The target was a phage tail assembly protein from Pseudomonas, possibly a single domain of it.

Target sequence: MNTEAQTPKTNPNEFKLLEPIQAHGEPVLSVTLKRPTVRQCREIGQLPYRIEKDESVGLNLDVVVKYIIVCAGIPGSSVEQMDVTDLNTIGWALAGFFMASPKKQAEEAKAAMEAEASAG

Starting nanobody, numbered sequentially like the target: QVQLQESGGGLVQAGGSLRLSCAASGSTSNIVMMGWYRQAPGKEREQVAGIFSNDSTWYADSVKGRFTISRDNDTVYLQMNSLKPEDTAVYYCAALVLISATELKYRPYWGQGTQVTVSS

Modelled complex:
């Protein structure tokens, strides 16, 4: 019986790290990403990307770090240990969460951030 | 420049299966992520699944365990099992292409969409 069930190379929603990092005193070899909630996005106050005038998408690594803290549930000091390649891969995953209408979402997020700044 | 062509949509009874395909062509060597998004009538487009250059995968909670994303070269598949009427939507293939590693700039590309209709 040859099943159609696959032996997955990676667990779903899990991103293997090139090198272990230390989180809460333990070595961590992978992170699992959840979509950020609307509340978490508002608390960060920035999207992890910007829309450039040529309609390309630029990643903001400083903001990506903030999203990893909340989406993977690990301390900022642990995220700072990550290889840049892993940060880039996770940054792509974060961009994917917002890709549904990236131009429209970037415009709405910019308006929301400007409204928050005015209210503050 | 990247072009994405979806196929495999159609009408299926609840409990059935469909397999979507998305063939990428053009300058495909810098694709860092491909994924599937869906939009039901009157709803916002949502991410369904993503697959990354390191073969990590991500799934929305609503499809985890039922849908499987996979890749063969520049073609990405979405195997959809145990389909429900709420899976009815237009499904879009998307790709994120690296255009500048130094500036962390990417360009999203979208397919035209393929209709999936699940009848009870």
């Amino acid at each position: 019986m040859n099943t159609e069930a696959q032996t997955p190379k990676t667990n779903p929603n899990e991103f293997k790290l090139l090198e272990p990092i230390q989180a809460h005193g333990e070595p961590v070899l992978s992170v699992t990403l959840k979509r950020p909630t609307v509340r978490q996005c508002r608390e960060i106050g920035q999207l992890p990307y910007r829309i450039e005038k040529d309609e390309s998408v630029g990643l903001n690594l400083d903001v990506v770090v903030k999203y990893i803290i909340v989406c993977a549930g690990i301390p900022g000091s642990s995220v700072e240990q990550m290889d840049v390649t892993d940060l880039n891969t996770i940054g792509w995953a974060l961009a994917g969460f917002f890709m549904a209408s990236p131009k429209k979402q970037a415009e709405e997020a910019k308006a929301a951030m400007e409204a928050e700044a005015s209210a503050g | 420049q990247v072009q994405l062509q979806e196929s495999g949509g159609g009408l299926v009874q609840a409990g059935g299966s469909l397999r979507l395909s998305c063939a990428a062509s053009g300058s495909t060597s810098n694709i860092v992520m491909m994924g599937w998004y869906r939009q039901a009538p009157g709803k916002e487009r949502e991410q369904v699944a993503g697959i990354f250059s390191n073969d990590s995968t991500w799934y929305a909670d609503s499809v985890k365990g039922r849908f499987t994303i996979s890749r063969d070269n520049d073609t990405v598949y979405l195997q959809m099992n145990s389909l429900k009427p709420e899976d009815t939507a237009v499904y879009y293939c998307a790709a994120l292409v690296l255009i500048s590693a130094t500036e962390l700039k990417y360009r999203p590309y979208w397919g035209q969409g393929t209709q999936v209709t699940v009848s009870s």

All structures and outcomes described here came from computational prediction, and none was measured experimentally.

D55->N and A94->P in the binder were expected to lower affinity for the target. D55 in CDR2 had only grazed target K9 and T10, and A94 at the base of CDR3 had grazed target M99. Neither replacement made steady contact, and binder V32 and F52 came away from target W92. Proline may have strained the backbone, but the two substitutions were not separated.

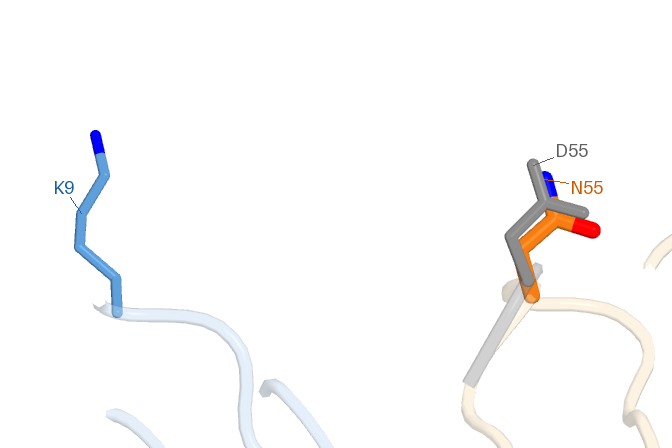
D55->N near target K9, with the old side chain in gray, the new one in orange and target residues in blue. Throughout, dashed lines are the polar contacts of just the one model drawn; the text counts only contacts that most of the models share.

Following Y59->K and L104->V, the complex showed severely impaired binding in the prediction. Y59 in CDR2 had rested against target P12 and hydrogen-bonded through its backbone to N13. L104 in CDR3 had paired backbones with target L59 and touched L61. The variant could not be placed reliably on the target, and either substitution could have been responsible.

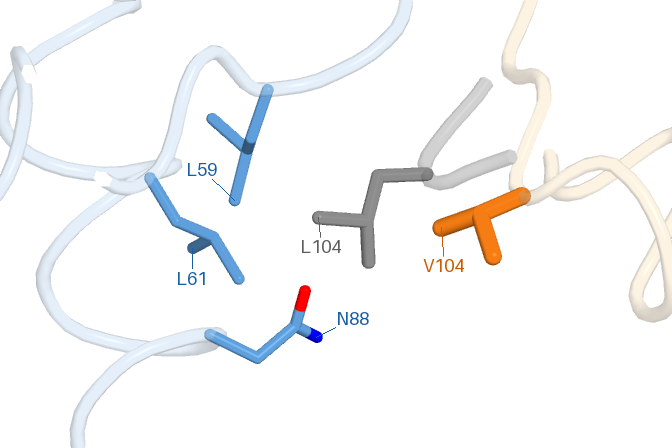
L104->V with target L59, L61 and N88.

E103->F, applied to CDR3, yielded a far looser predicted binder, with no dependable binding position. The glutamate had only brushed target R50, so its contacts did not explain a loss of this size.

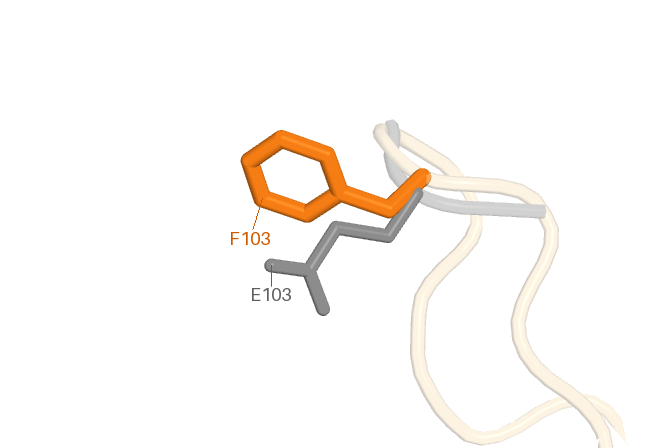
E103->F, with no target residue close enough to be drawn.

When R107->Y was applied in CDR3, binding was predicted to strengthen, and the variant became the running best. The arginine had formed a salt bridge with target D54 and a hydrogen bond to its backbone. Tyrosine instead lay against the neighboring E55 and hydrogen-bonded to it. Binder K105 gained contact with target S56 and binder Y106 a hydrogen bond to target N88. These gains apparently outweighed the losses, which included L104's backbone pairing and the contacts of V32 and F52 with target W92.

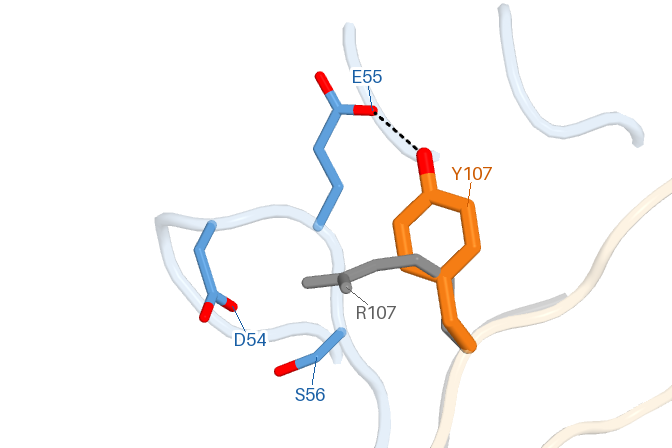
R107->Y with target D54, E55 and S56.

P108->F in CDR3 was expected to lower affinity sharply. The proline had sat against target V57, and phenylalanine kept that contact while also reaching target M99. Across the interface, binder W58 lost its hydrogen bond to the backbone of target L33. The local contacts did not account for so large a drop.

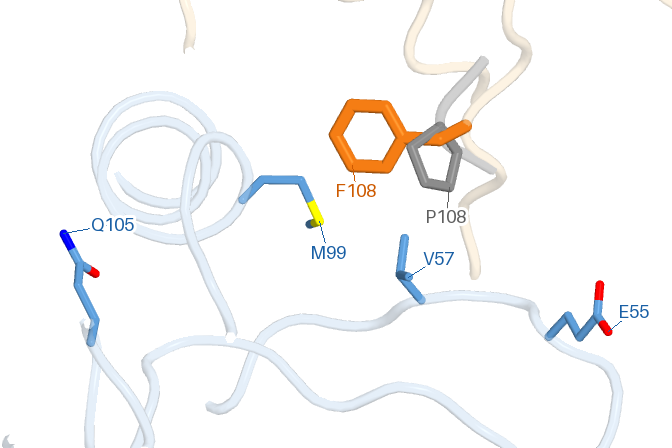
P108->F with target E55, V57, M99 and Q105.

Following S56->L in CDR2, modelled binding was badly impaired and the binder's position became uncertain. The serine had touched target F15 and hydrogen-bonded to the backbone of E14. Leucine has no hydroxyl for that bond and was probably too bulky so close to the target strand.

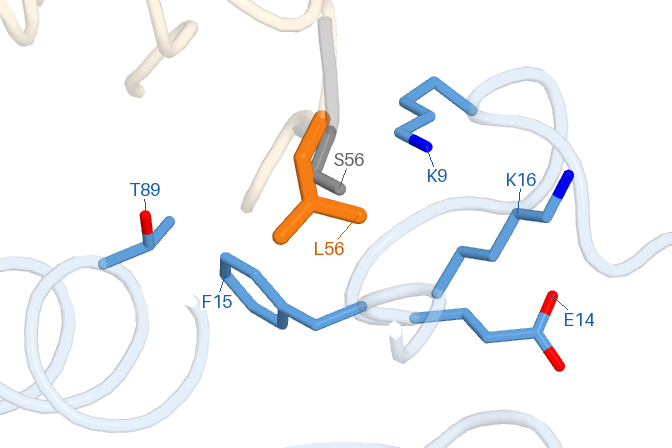
S56->L laid onto the earlier design's pose, with target E14, F15 and K16.

V32->T and P108->F, applied together, yielded a tighter predicted binder, which became the running best with Y107 retained. Neither valine nor threonine at position 32 in CDR1 touched the target steadily. F108 lay against target M99 rather than V57, and framework W110 gained contact with target S101 and a hydrogen bond to Q105. Since P108->F alone had fared badly, T32 seemed to make the ring acceptable, though the contacts did not show how. V32->T was not tried alone.

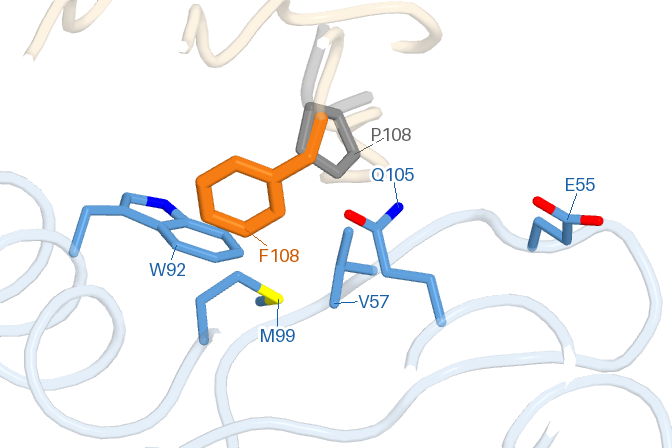
P108->F with target V57, W92, M99 and Q105.

When W58->N and Y107->P were applied, binding was predicted to weaken greatly, and no reliable complex emerged. W58 in CDR2 had spread across target N13, L33, R35 and F97 and hydrogen-bonded to the L33 backbone. Asparagine is too small to cover that surface, while proline at 107 could not supply tyrosine's hydrogen bond to target E55. The share of each substitution was unknown.

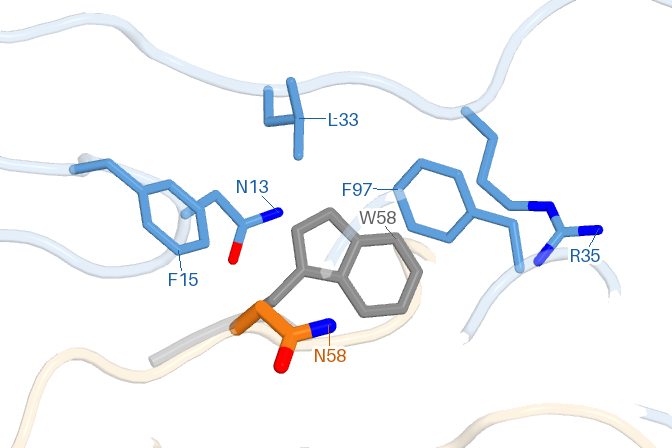
W58->N laid onto the earlier design's pose, with target N13, F15, L33, R35 and F97.

F52->V in CDR2 was expected to lower affinity sharply. The phenylalanine had bridged F15 on a target strand and T89 and A93 on a target helix, whereas valine reached only T89. Binder W58 took up contacts with F15 and A93 and left target L33 and R35. The tryptophan appeared to slide into the vacated space, so shrinking one side chain disturbed its neighbor's site too.

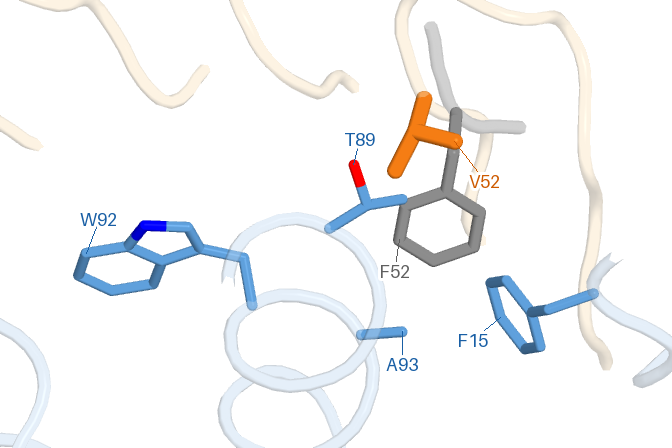
F52->V with target F15, T89, W92 and A93.

Following F52->L and D55->E, the complex showed much poorer predicted binding. Leucine held target F15 and T89 but missed A93, and E55 in the binder merely skimmed target K9. W58 again moved toward target F15 and A93 and away from L33, and framework R45 lost its hydrogen bond to the backbone of target A100. The resemblance to F52->V suggested that leucine also underfilled the site, although D55->E may have contributed.

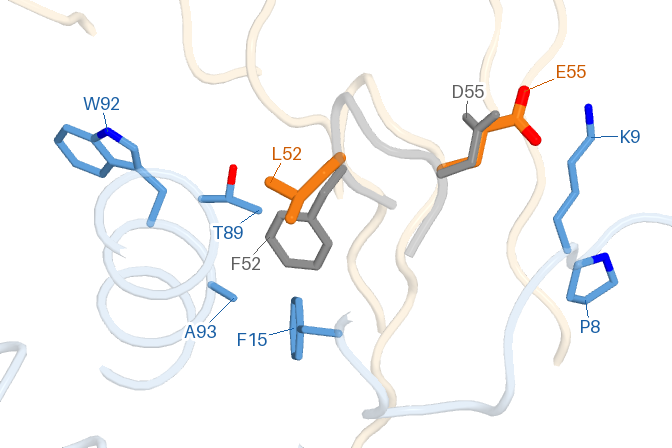
F52->L and D55->E with target K9, F15, T89 and A93.

I51->L and Y106->M yielded a binder predicted to be about equivalent to the running best, and were not kept. Position 51 in CDR2 made no steady target contact either way. Methionine at 106 in CDR3 preserved the backbone pairing with target V57 and the contact with W92, and added side-chain contact with V57. The hydrogen bonds from Y106 to target N88 and from Y107 to target E55 disappeared, so backbone pairing and hydrophobic cover were probably what mattered most here.

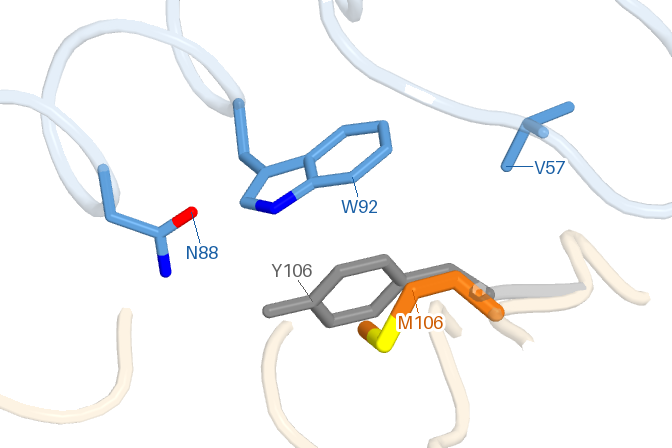
Y106->M with target V57, N88 and W92.

When Y107->N and F108->I were applied, predicted binding persisted essentially unchanged, and the running best stayed as it was. Asparagine gave up tyrosine's hold on target E55 and only grazed E55 and S56. Isoleucine kept the contact with target M99 and added V57. That hydrophobic contact may have offset the loss, and in this combination neither aromatic ring was needed.

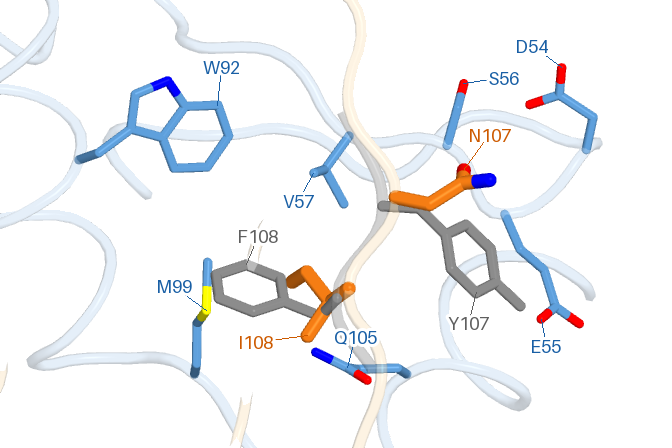
Y107->N and F108->I with target E55, S56, V57 and M99.

F52->S and L104->R were expected to lower affinity drastically, and the binder could not be positioned with confidence. Serine removed the ring that had spanned target F15, T89 and A93, while L104 by now had only fleeting contact with target V57 and G58. Earlier results at position 52 made serine the likelier cause, without clearing the arginine.

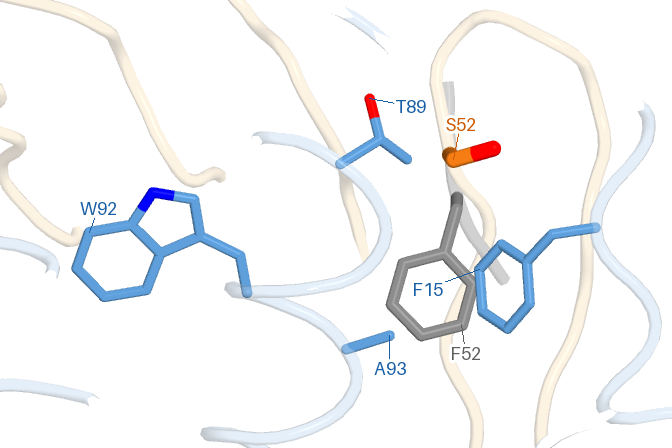
F52->S with target F15, T89, W92 and A93.

Following F108->Y, modelled binding was about unchanged, and F108 was retained. Tyrosine kept target M99 and also reached V57 and W92, while binder W58 lost some contact with target L33. The site evidently had room for a hydroxyl, but the wider contact brought no net gain.

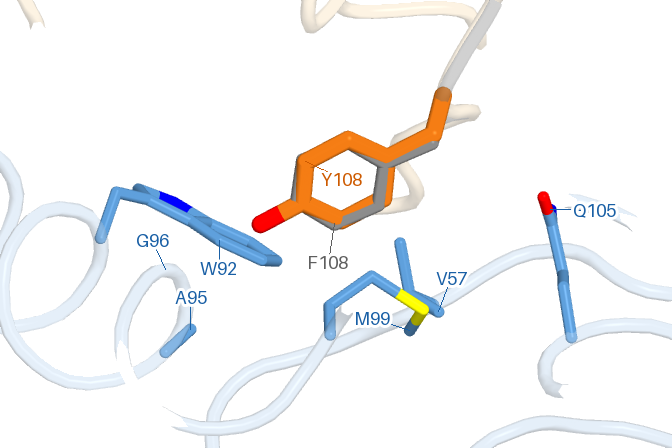
F108->Y with target V57, W92 and M99.

F52->T and Y59->W yielded a far looser predicted binder. Tryptophan at 59 reproduced tyrosine's contact with target P12 and its backbone hydrogen bond to N13. Threonine at 52 hardly reached target T89 and lost F15 and A93, and W58 once more abandoned target L33 and R35 for those residues. This repeated the pattern of F52->V and pointed to position 52, though the pair was not separated.

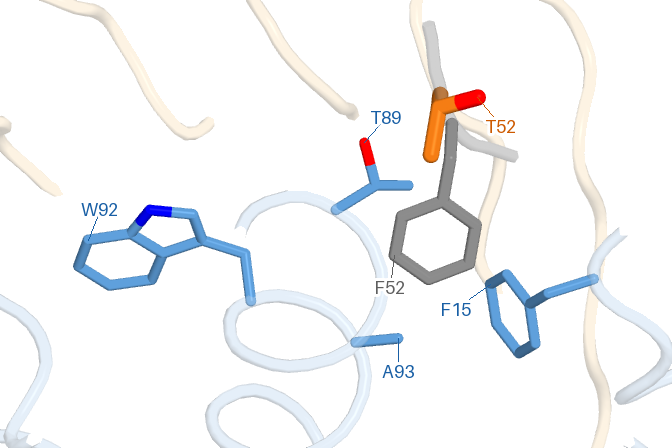
F52->T with target F15, T89, W92 and A93.

When D55->H was applied, predicted binding stayed about the same, and the substitution was not adopted. The aspartate had been in marginal contact with target P8 and T10, and histidine made no lasting contact. The negative charge at this edge of the interface seemed dispensable.

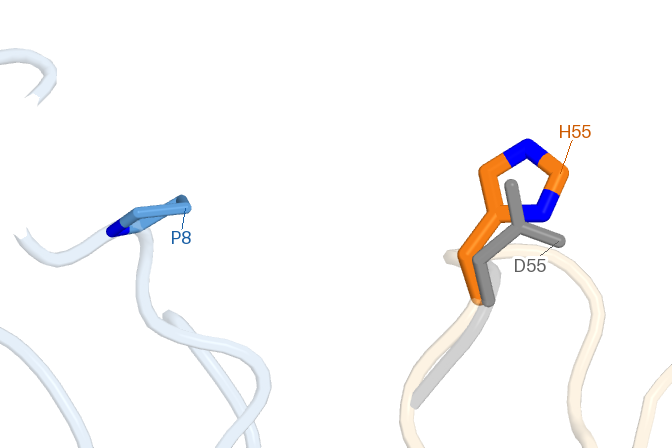
D55->H near target P8.

N54->D and Y59->K in CDR2 were expected to lower affinity severely, leaving no trustworthy binding position. N54 had only brushed target K16 and T89, whereas Y59 had lain against target P12 and bonded through its backbone to N13. Both variants containing Y59->K behaved this way, suggesting that flexible, charged lysine was a poor replacement for a ring against proline, but it was never tried alone.

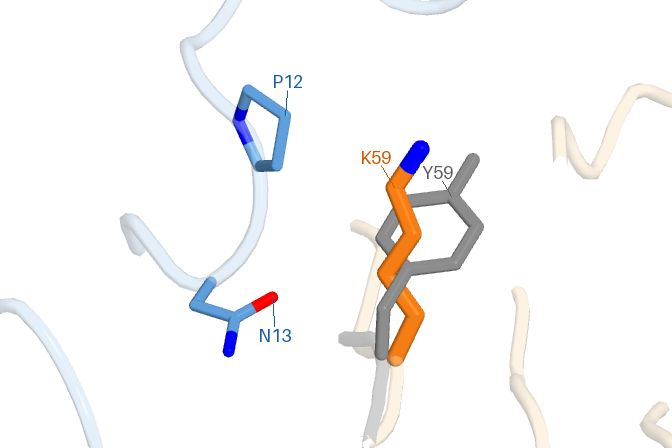
Y59->K laid onto the earlier design's pose, with target P12 and N13.

The best design overall carried V32->T, R107->Y and P108->F. It was predicted to bind far better than the starting nanobody, with a confidently modelled interface.

Final sequence: QVQLQESGGGLVQAGGSLRLSCAASGSTSNITMMGWYRQAPGKEREQVAGIFSNDSTWYADSVKGRFTISRDNDTVYLQMNSLKPEDTAVYYCAALVLISATELKYYFYWGQGTQVTVSS

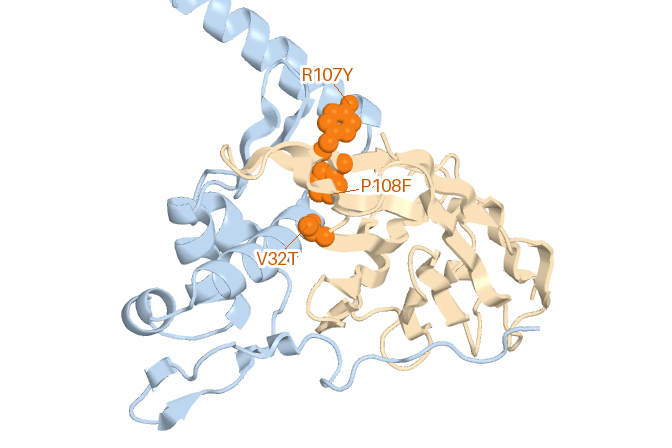
The final complex, with the target in pale blue, the binder in pale orange and side chains that differ from the start as orange spheres.

Against this target, the predictions favored an intact aromatic cluster in CDR2: F52 spanning target F15, T89 and A93, W58 covering target N13, L33, R35 and F97, and a ring at 59 against target P12. They also favored a small serine at 56 beside target F15, with the backbones of binder residues 57 and 59 bonded to target N13.

CDR3 allowed more choice. The favored designs paired the backbone of residue 106 with target V57 and covered target W92 with L96 and a tyrosine or methionine at 106. Tyrosine at 107 beside target E55 was preferred to arginine. Phenylalanine, tyrosine or isoleucine at 108 suited target M99 in designs carrying T32. Framework Y37, R45 and W110 completed the interface along target G96 to Q105, but were never varied.

The predictions disfavored smaller residues at 52, leucine at 56, phenylalanine at 103 and F108 without T32. Lysine at 59, asparagine at 58, valine or arginine at 104 and proline at 94 or 107 also called for caution, although each appeared only in a double substitution.